Designing a minibinder against a Halieaceae L,D-transpeptidase

A tryptophan on a surface loop is the landmark of this site. Our target is an L,D-transpeptidase from Halieaceae, and around that indole ring it offers a valine patch and a mix of acidic and basic side chains. We approach it with a helical minibinder of 64 residues. All the structures and binding outcomes here come from a model, and none has been measured.

The target sequence is: MSLTLLLPLTLSSTASLAAQAPEDVWVAVDTEQLSLVVMQGENPLQVFENIAIGSSGPTLAKRRDDGTTPLGEFTITEIRPSQRFELFLAINYPNLDHTERAFLDERIGVEEYRALRYELDRGQPPPQGTSLGGQLGIHGLGAGDIKVHETVNWTEGCIALTNEQLLELVKWVVVGTKVVVR

The starting binder is: MARRRLDRRLRRIIRREIKKIMRKVLRKLHRANIRTDDPEERERLKKAADEAVAVFKALLEAVE

In silico complex, binder last:
Amino acid sequence: MSLTLLLPLTLSSTASLAAQAPEDVWVAVDTEQLSLVVMQGENPLQVFENIAIGSSGPTLAKRRDDGTTPLGEFTITEIRPSQRFELFLAINYPNLDHTERAFLDERIGVEEYRALRYELDRGQPPPQGTSLGGQLGIHGLGAGDIKVHETVNWTEGCIALTNEQLLELVKWVVVGTKVVVR
Amino acid sequence: MARRRLDRRLRRIIRREIKKIMRKVLRKLHRANIRTDDPEERERLKKAADEAVAVFKALLEAVE
Repeated sequence: MSLTLLLPLTLSSTASLAAQAPEDVWVAVDTEQLSLVVMQGENPLQVFENIAIGSSGPTLAKRRDDGTTPLGEFTITEIRPSQRFELFLAINYPNLDHTERAFLDERIGVEEYRALRYELDRGQPPPQGTSLGGQLGIHGLGAGDIKVHETVNWTEGCIALTNEQLLELVKWVVVGTKVVVR
Repeated sequence: MARRRLDRRLRRIIRREIKKIMRKVLRKLHRANIRTDDPEERERLKKAADEAVAVFKALLEAVE
């Protein structure tokens, strides 16, 4: 008798959580205004000001360790705790556009291009150790100095929010959420 | 008129270089602050960043 009761509750719980995931939610990062906006369709849901990006600014032509933040369309591939930064929301850099640009610009050779394309064509996370770099995402400030964060772009290429802003952001996003960097 | 433009252009170049150095110093202090887990070292680094900003403001005013 109790078996029938458990089945409805479990199905309802899982279906409700999946159905409550925000539809058409994406993240817009403005590298000139240094803002991050949670969007639903074309409607802004929440705006975060005074973000920080890579110390060398935005680029369509990123290389490993060049301090730049890549422009383009990405997706969140992982949301994980970070001892240093509270949370880390990984993105799928290098994406296809950066890979194609780099190959056409001769910034990567055929071997790196094939390795990147192999994973990207299969919908898998791209290799993180090529000449284009990797391990990029959105993270918090950790114990960092808020005054310096608001004064300079200080990351090696990631997008940094305050810890409070990051905790608000993760209420809206999931693995698969689109991140557009402009 | 030409002398004024040359002076203003030179001052603008020097101020831009001062700002570049300021940003580099602040980034290094900030990254050190993030890496340490010693509260006393963190406070010293924040104070050093405040002092650096004050010095750079004085330099920018001197070249204004």

At the outset, the binder's first helix lays Arg27, His30 and Ile34 against that tryptophan, Trp154. Its second helix meets the target around Ala143, Asp145 and Lys147. Each mutant is made from the running best and compared with it.

Mutant 1. We begin with Arg31 to Ser in the first helix and Asp50 to Thr in the second. Predicted affinity falls. Arg31 had a salt bridge to the target's Glu156 and hydrogen bonds to the backbone of Trp154 and Thr155, while Asp50 paired with the target's Lys147. Short neutral side chains probably cannot replace these links, but the mutant has no reliable pose, and we cannot divide the blame.

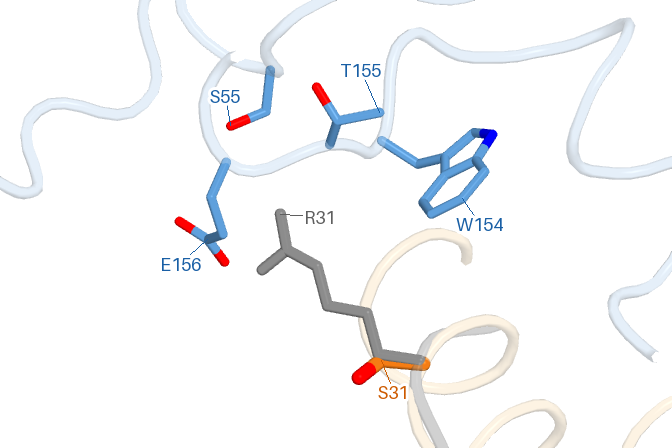
Arg31 to Ser is laid onto the earlier pose near target Trp154, Thr155 and Glu156, with the old side chain gray, the new one orange and the target's residues blue. Here and below, any dashes link polar atoms that lie close in one sampled model; the discussion ignores those that don't recur across predictions.

Mutant 2. With Arg27 to Asp, in the first helix, the modelled interaction gets weaker. The arginine rested on the target's Ser55 and Trp154 and hydrogen-bonded to the backbone of Asn153. The model cannot place the mutant with confidence; a short carboxylate may be a poor neighbour for the indole and nearby backbone carbonyls.

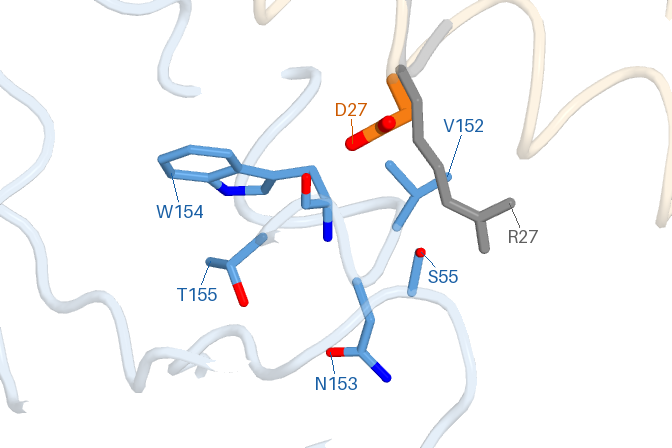
Arg27 to Asp is overlaid on the earlier pose beside target Ser55, Asn153 and Trp154.

Mutant 3. At the same position we try Arg27 to His, and the predicted effect is negative. No trustworthy pose emerges here either. Since histidine is mostly neutral, negative charge cannot be the whole story at this position, and its rigid ring may fit awkwardly against the target's Trp154 loop.

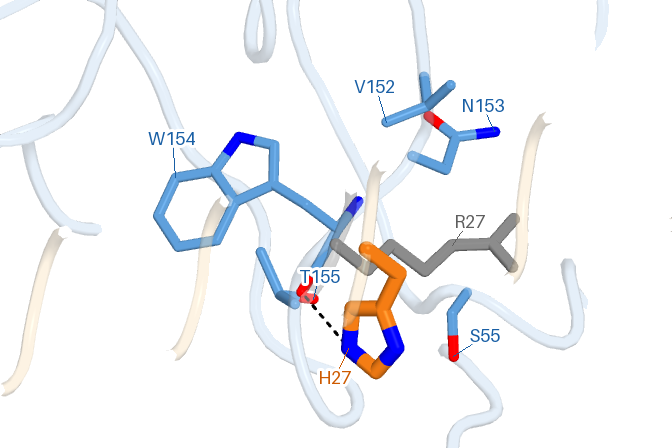
Arg27 to His appears with target Ser55, Asn153 and Trp154.

Mutant 4. In the second helix we combine Arg42 to Tyr with Lys46 to Met. The modelled interaction weakens. The original residues lay against the target's Ala143 and Asp145, respectively. Removing positive charge near that aspartate could be costly, although the pose is uncertain and neither change is isolated.

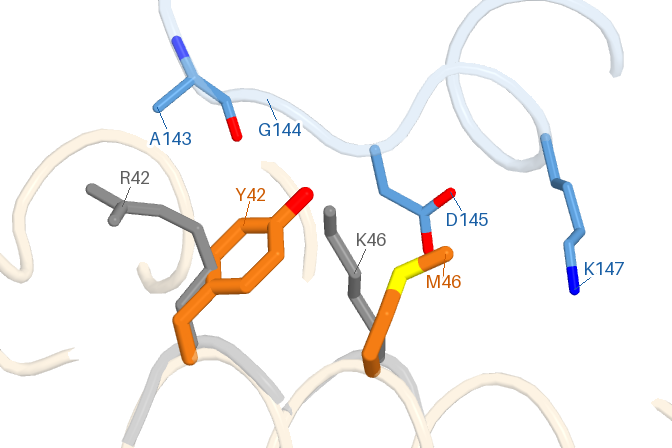
Arg42 to Tyr and Lys46 to Met are laid onto the earlier pose near target Ala143 and Asp145.

Mutant 5. Next comes Leu26 to Val in the first helix, and predicted affinity falls. Leucine only grazed the target's Val148, Thr151 and Val152, yet with valine the binder has no dependable placement. Valine is shorter and less comfortable in a helix, so either reach or helix stability may be responsible.

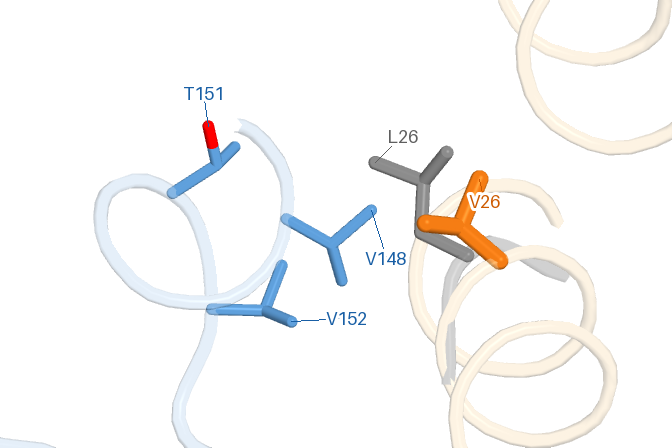
Leu26 to Val is shown with target Val148, Thr151 and Val152.

Mutant 6. What about Lys46 to Arg alone? The predicted effect is negative. Lysine leaned on the target's Asp145, and arginine keeps its charge, but the model no longer settles on a pose. The contacts do not explain this result.

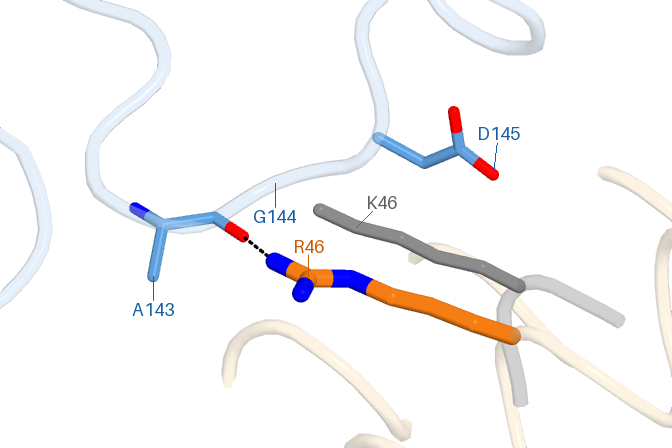
Lys46 to Arg is drawn beside target Ala143, Gly144 and Asp145.

Mutant 7. We change Ala2 to Ile, near the start of the first helix, and predicted affinity rises. Neither residue keeps up any contact with the target, so the interface offers no explanation. We carry Ile2 forward in the new running best.

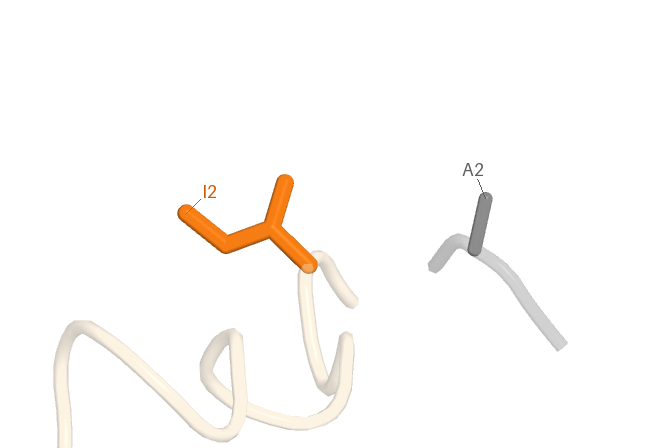
Ala2 to Ile is shown with the old binder laid onto the new pose and no target residue near enough to draw.

Mutant 8. With Asp50 to Tyr in the second helix, the modelled interaction gets much weaker. The aspartate sat close to the like charge of the target's Asp145, but it also formed a salt bridge with Lys147. The mutant cannot be placed reliably. Losing the bridge, or adding a bulky ring, plausibly outweighs any relief from repulsion.

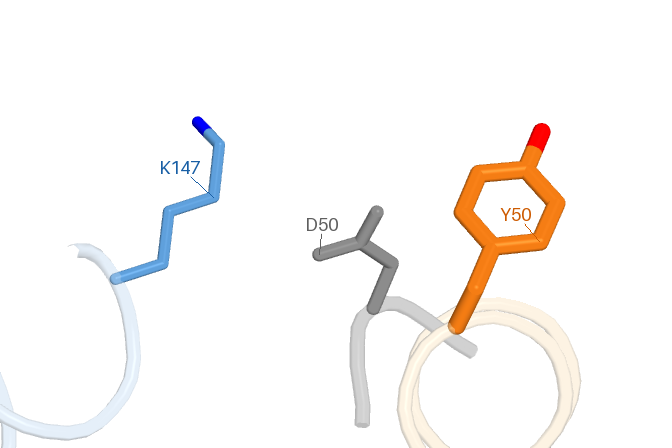
Asp50 to Tyr appears next to target Lys147.

Mutant 9. We pair His30 to Gln with Arg35 to Asp, both in the first helix. Predicted affinity rises sharply. Glutamine keeps histidine's contacts with the target's Gly144, Asp145, Val148 and Trp154, and its amide adds a hydrogen bond to the Asp145 backbone. Arg35 had no lasting partner, whereas Asp35 forms a salt bridge with the target's Arg84. Elsewhere, the binder's Met22, Ile34 and Ala49 gain contact with Val152, Gly144 and Asp145, respectively, while its Arg27 lets go of Ser55 and Asn153 and its Lys46 draws back from Asp145. Either new polar link could contribute, and both changes enter the running best.

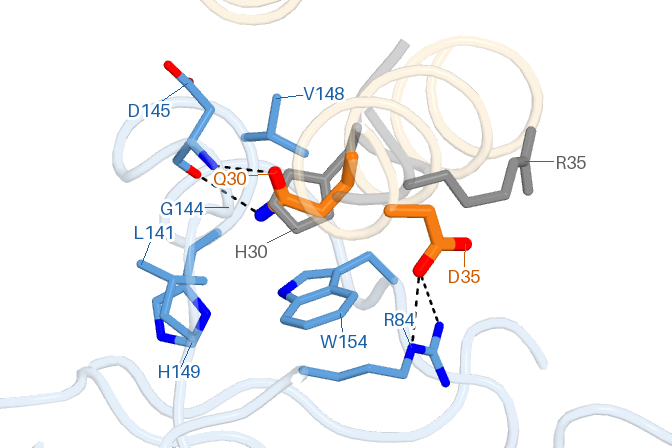
His30 to Gln and Arg35 to Asp are shown among target Arg84, Gly144, Asp145, Val148 and Trp154.

Mutant 10. For Arg23 to Tyr with Lys46 to Trp, one in each helix, the predicted effect is strongly negative. Arg23 lay against the target's Val152, and Lys46 by now only brushed its Asp145. Large rings may not fit where flexible chains did, but we have no credible pose and cannot tell which change matters more.

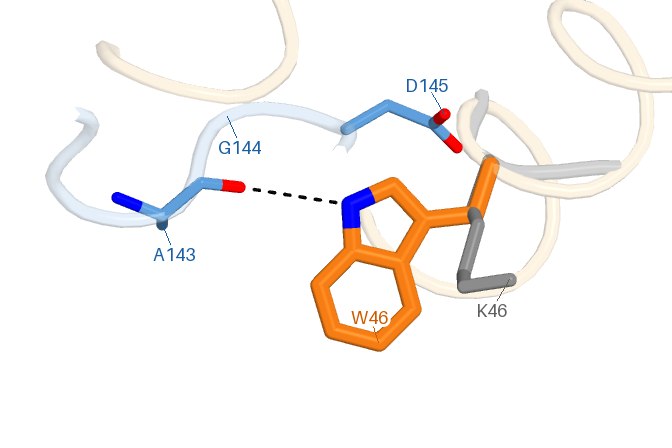
Lys46 to Trp is drawn with target Ala143, Gly144 and Asp145.

Mutant 11. Now we take Arg31 to Lys and Asp35 to Lys, and the modelled interaction gets weaker. Lys31 preserves the salt bridge to the target's Glu156, but Lys35 loses the one to Arg84. The binder's Met22, Ala49 and Asp50 also lose contacts, while its Arg27 and Lys46 regain old ones. The charge reversal at position 35 is the likelier culprit, though it is not tested alone.

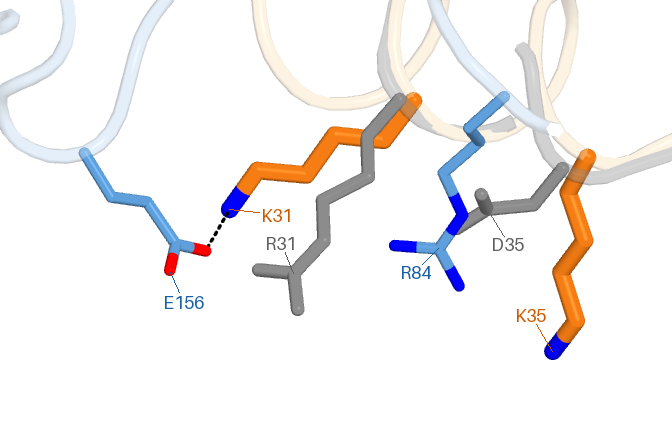
Arg31 to Lys and Asp35 to Lys appear with target Arg84 and Glu156.

Mutant 12. Combining Arg23 to Glu with Gln30 to Asp makes predicted affinity fall steeply. Arg23 touched the target's Val152, and Gln30 reached the backbone of its Asp145. An aspartate at position 30 is shorter, lacks the amide's hydrogen-bond donor and brings negative charge toward Asp145. That explanation remains an inference, because the pose is unresolved and Glu23 may also hurt.

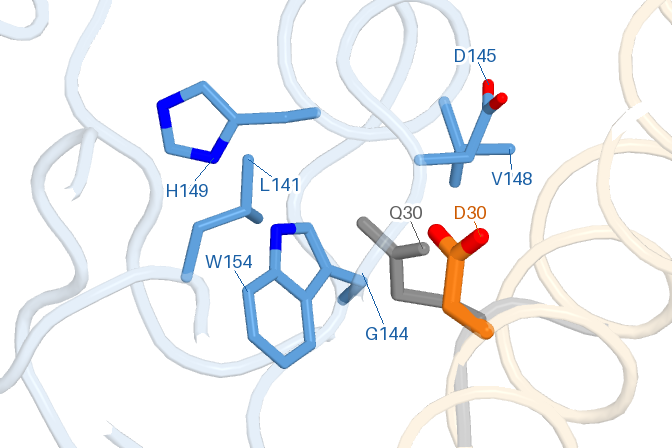
Gln30 to Asp is overlaid on the earlier pose among target Gly144, Asp145, Val148 and Trp154.

Mutant 13. With Arg27 to Ala, predicted affinity is essentially unchanged. Alanine still touches the target's Trp154. The binder's Met22 and Leu26 lose contacts at the valine patch, while its Arg31 and Lys46 gain some elsewhere. Arg27 had already given up its hydrogen bond to the target's Asn153, which may be why its long side chain is dispensable now. The running best keeps the arginine.

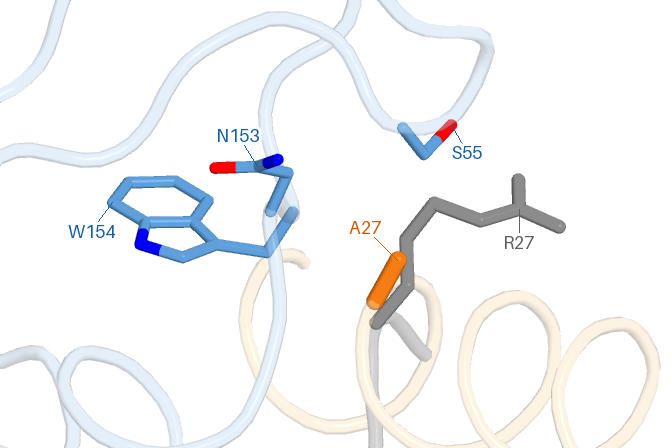
Arg27 to Ala is shown beside target Ser55, Asn153 and Trp154.

Mutant 14. Back in the second helix, Arg42 to Ile has a strongly negative predicted effect. Arginine reached the target's Ala143, and isoleucine finds no steady partner. Together with the earlier mutant carrying tyrosine here, this suggests that length, flexibility or positive charge matters at this position.

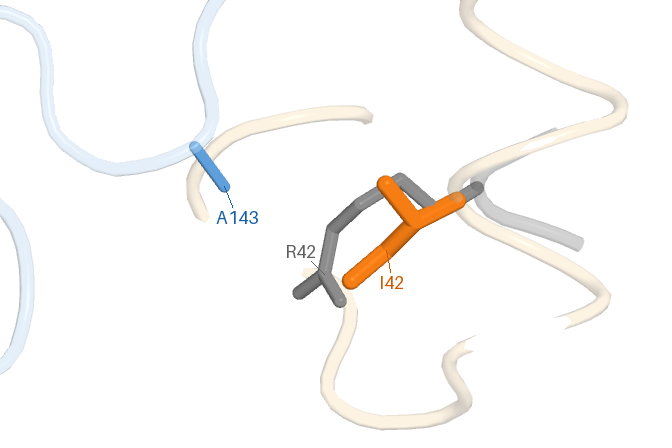
Arg42 to Ile is drawn with target Ala143.

Mutant 15. In the first helix we change Arg31 to Tyr, and the modelled interaction gets stronger. Arginine formed a salt bridge with the target's Glu156 but sat near its positively charged Arg84. Tyrosine nestles against Arg84, Trp154 and Glu156 and hydrogen-bonds to the Glu156 backbone. Aromatic packing and reduced repulsion seem to more than repay the lost bridge, and we keep the change.

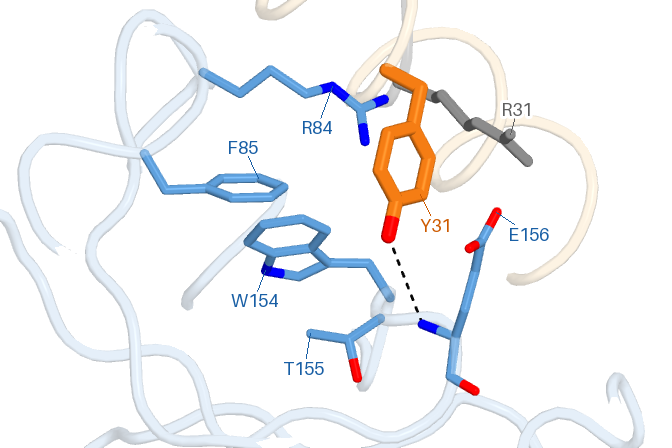
Arg31 to Tyr appears among target Arg84, Trp154 and Glu156.

The best design overall therefore carries Ala2 to Ile, His30 to Gln, Arg31 to Tyr and Arg35 to Asp. Its predicted affinity is far above that of the start, and its interface is modelled with confidence.

Its sequence is: MIRRRLDRRLRRIIRREIKKIMRKVLRKLQYANIDTDDPEERERLKKAADEAVAVFKALLEAVE

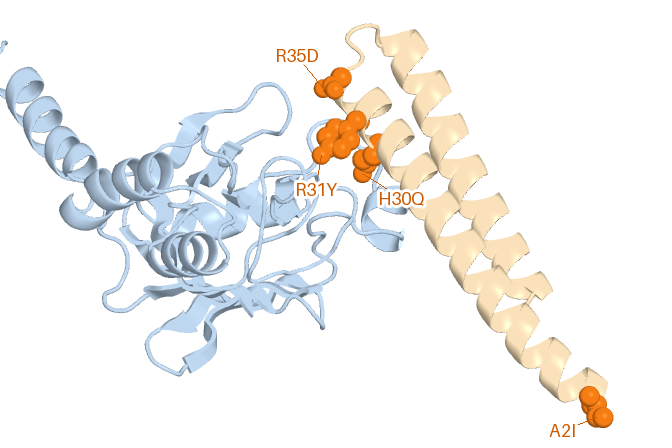
The whole final complex shows the target in pale blue, the binder in pale orange and the side chains that differ from the start as orange spheres.

So what does this target want? The predictions favor a helix that surrounds its Trp154, with a neutral amide at binder position 30 reaching the Asp145 backbone, an aromatic ring at 31, and a hydrophobic residue such as Ile34 that also meets the target's Arg84 and Phe85. They favor an acid at 35 facing Arg84, and leucine over valine at 26, where it joins Met22 and Arg23 on the target's valine patch. On the second helix, they favor a long arginine at 42 reaching the target's Ala143 and an aspartate at 50 beside its Lys147. Position 27 accepts alanine in a later design, although aspartate and histidine fare poorly in the starting one.

The predictions argue against isoleucine at 42, tyrosine at 50 and even a conservative replacement of Lys46. With less certainty, because these changes came in pairs, they also argue against an acid at 30, a positive charge at 35 and replacing Arg23.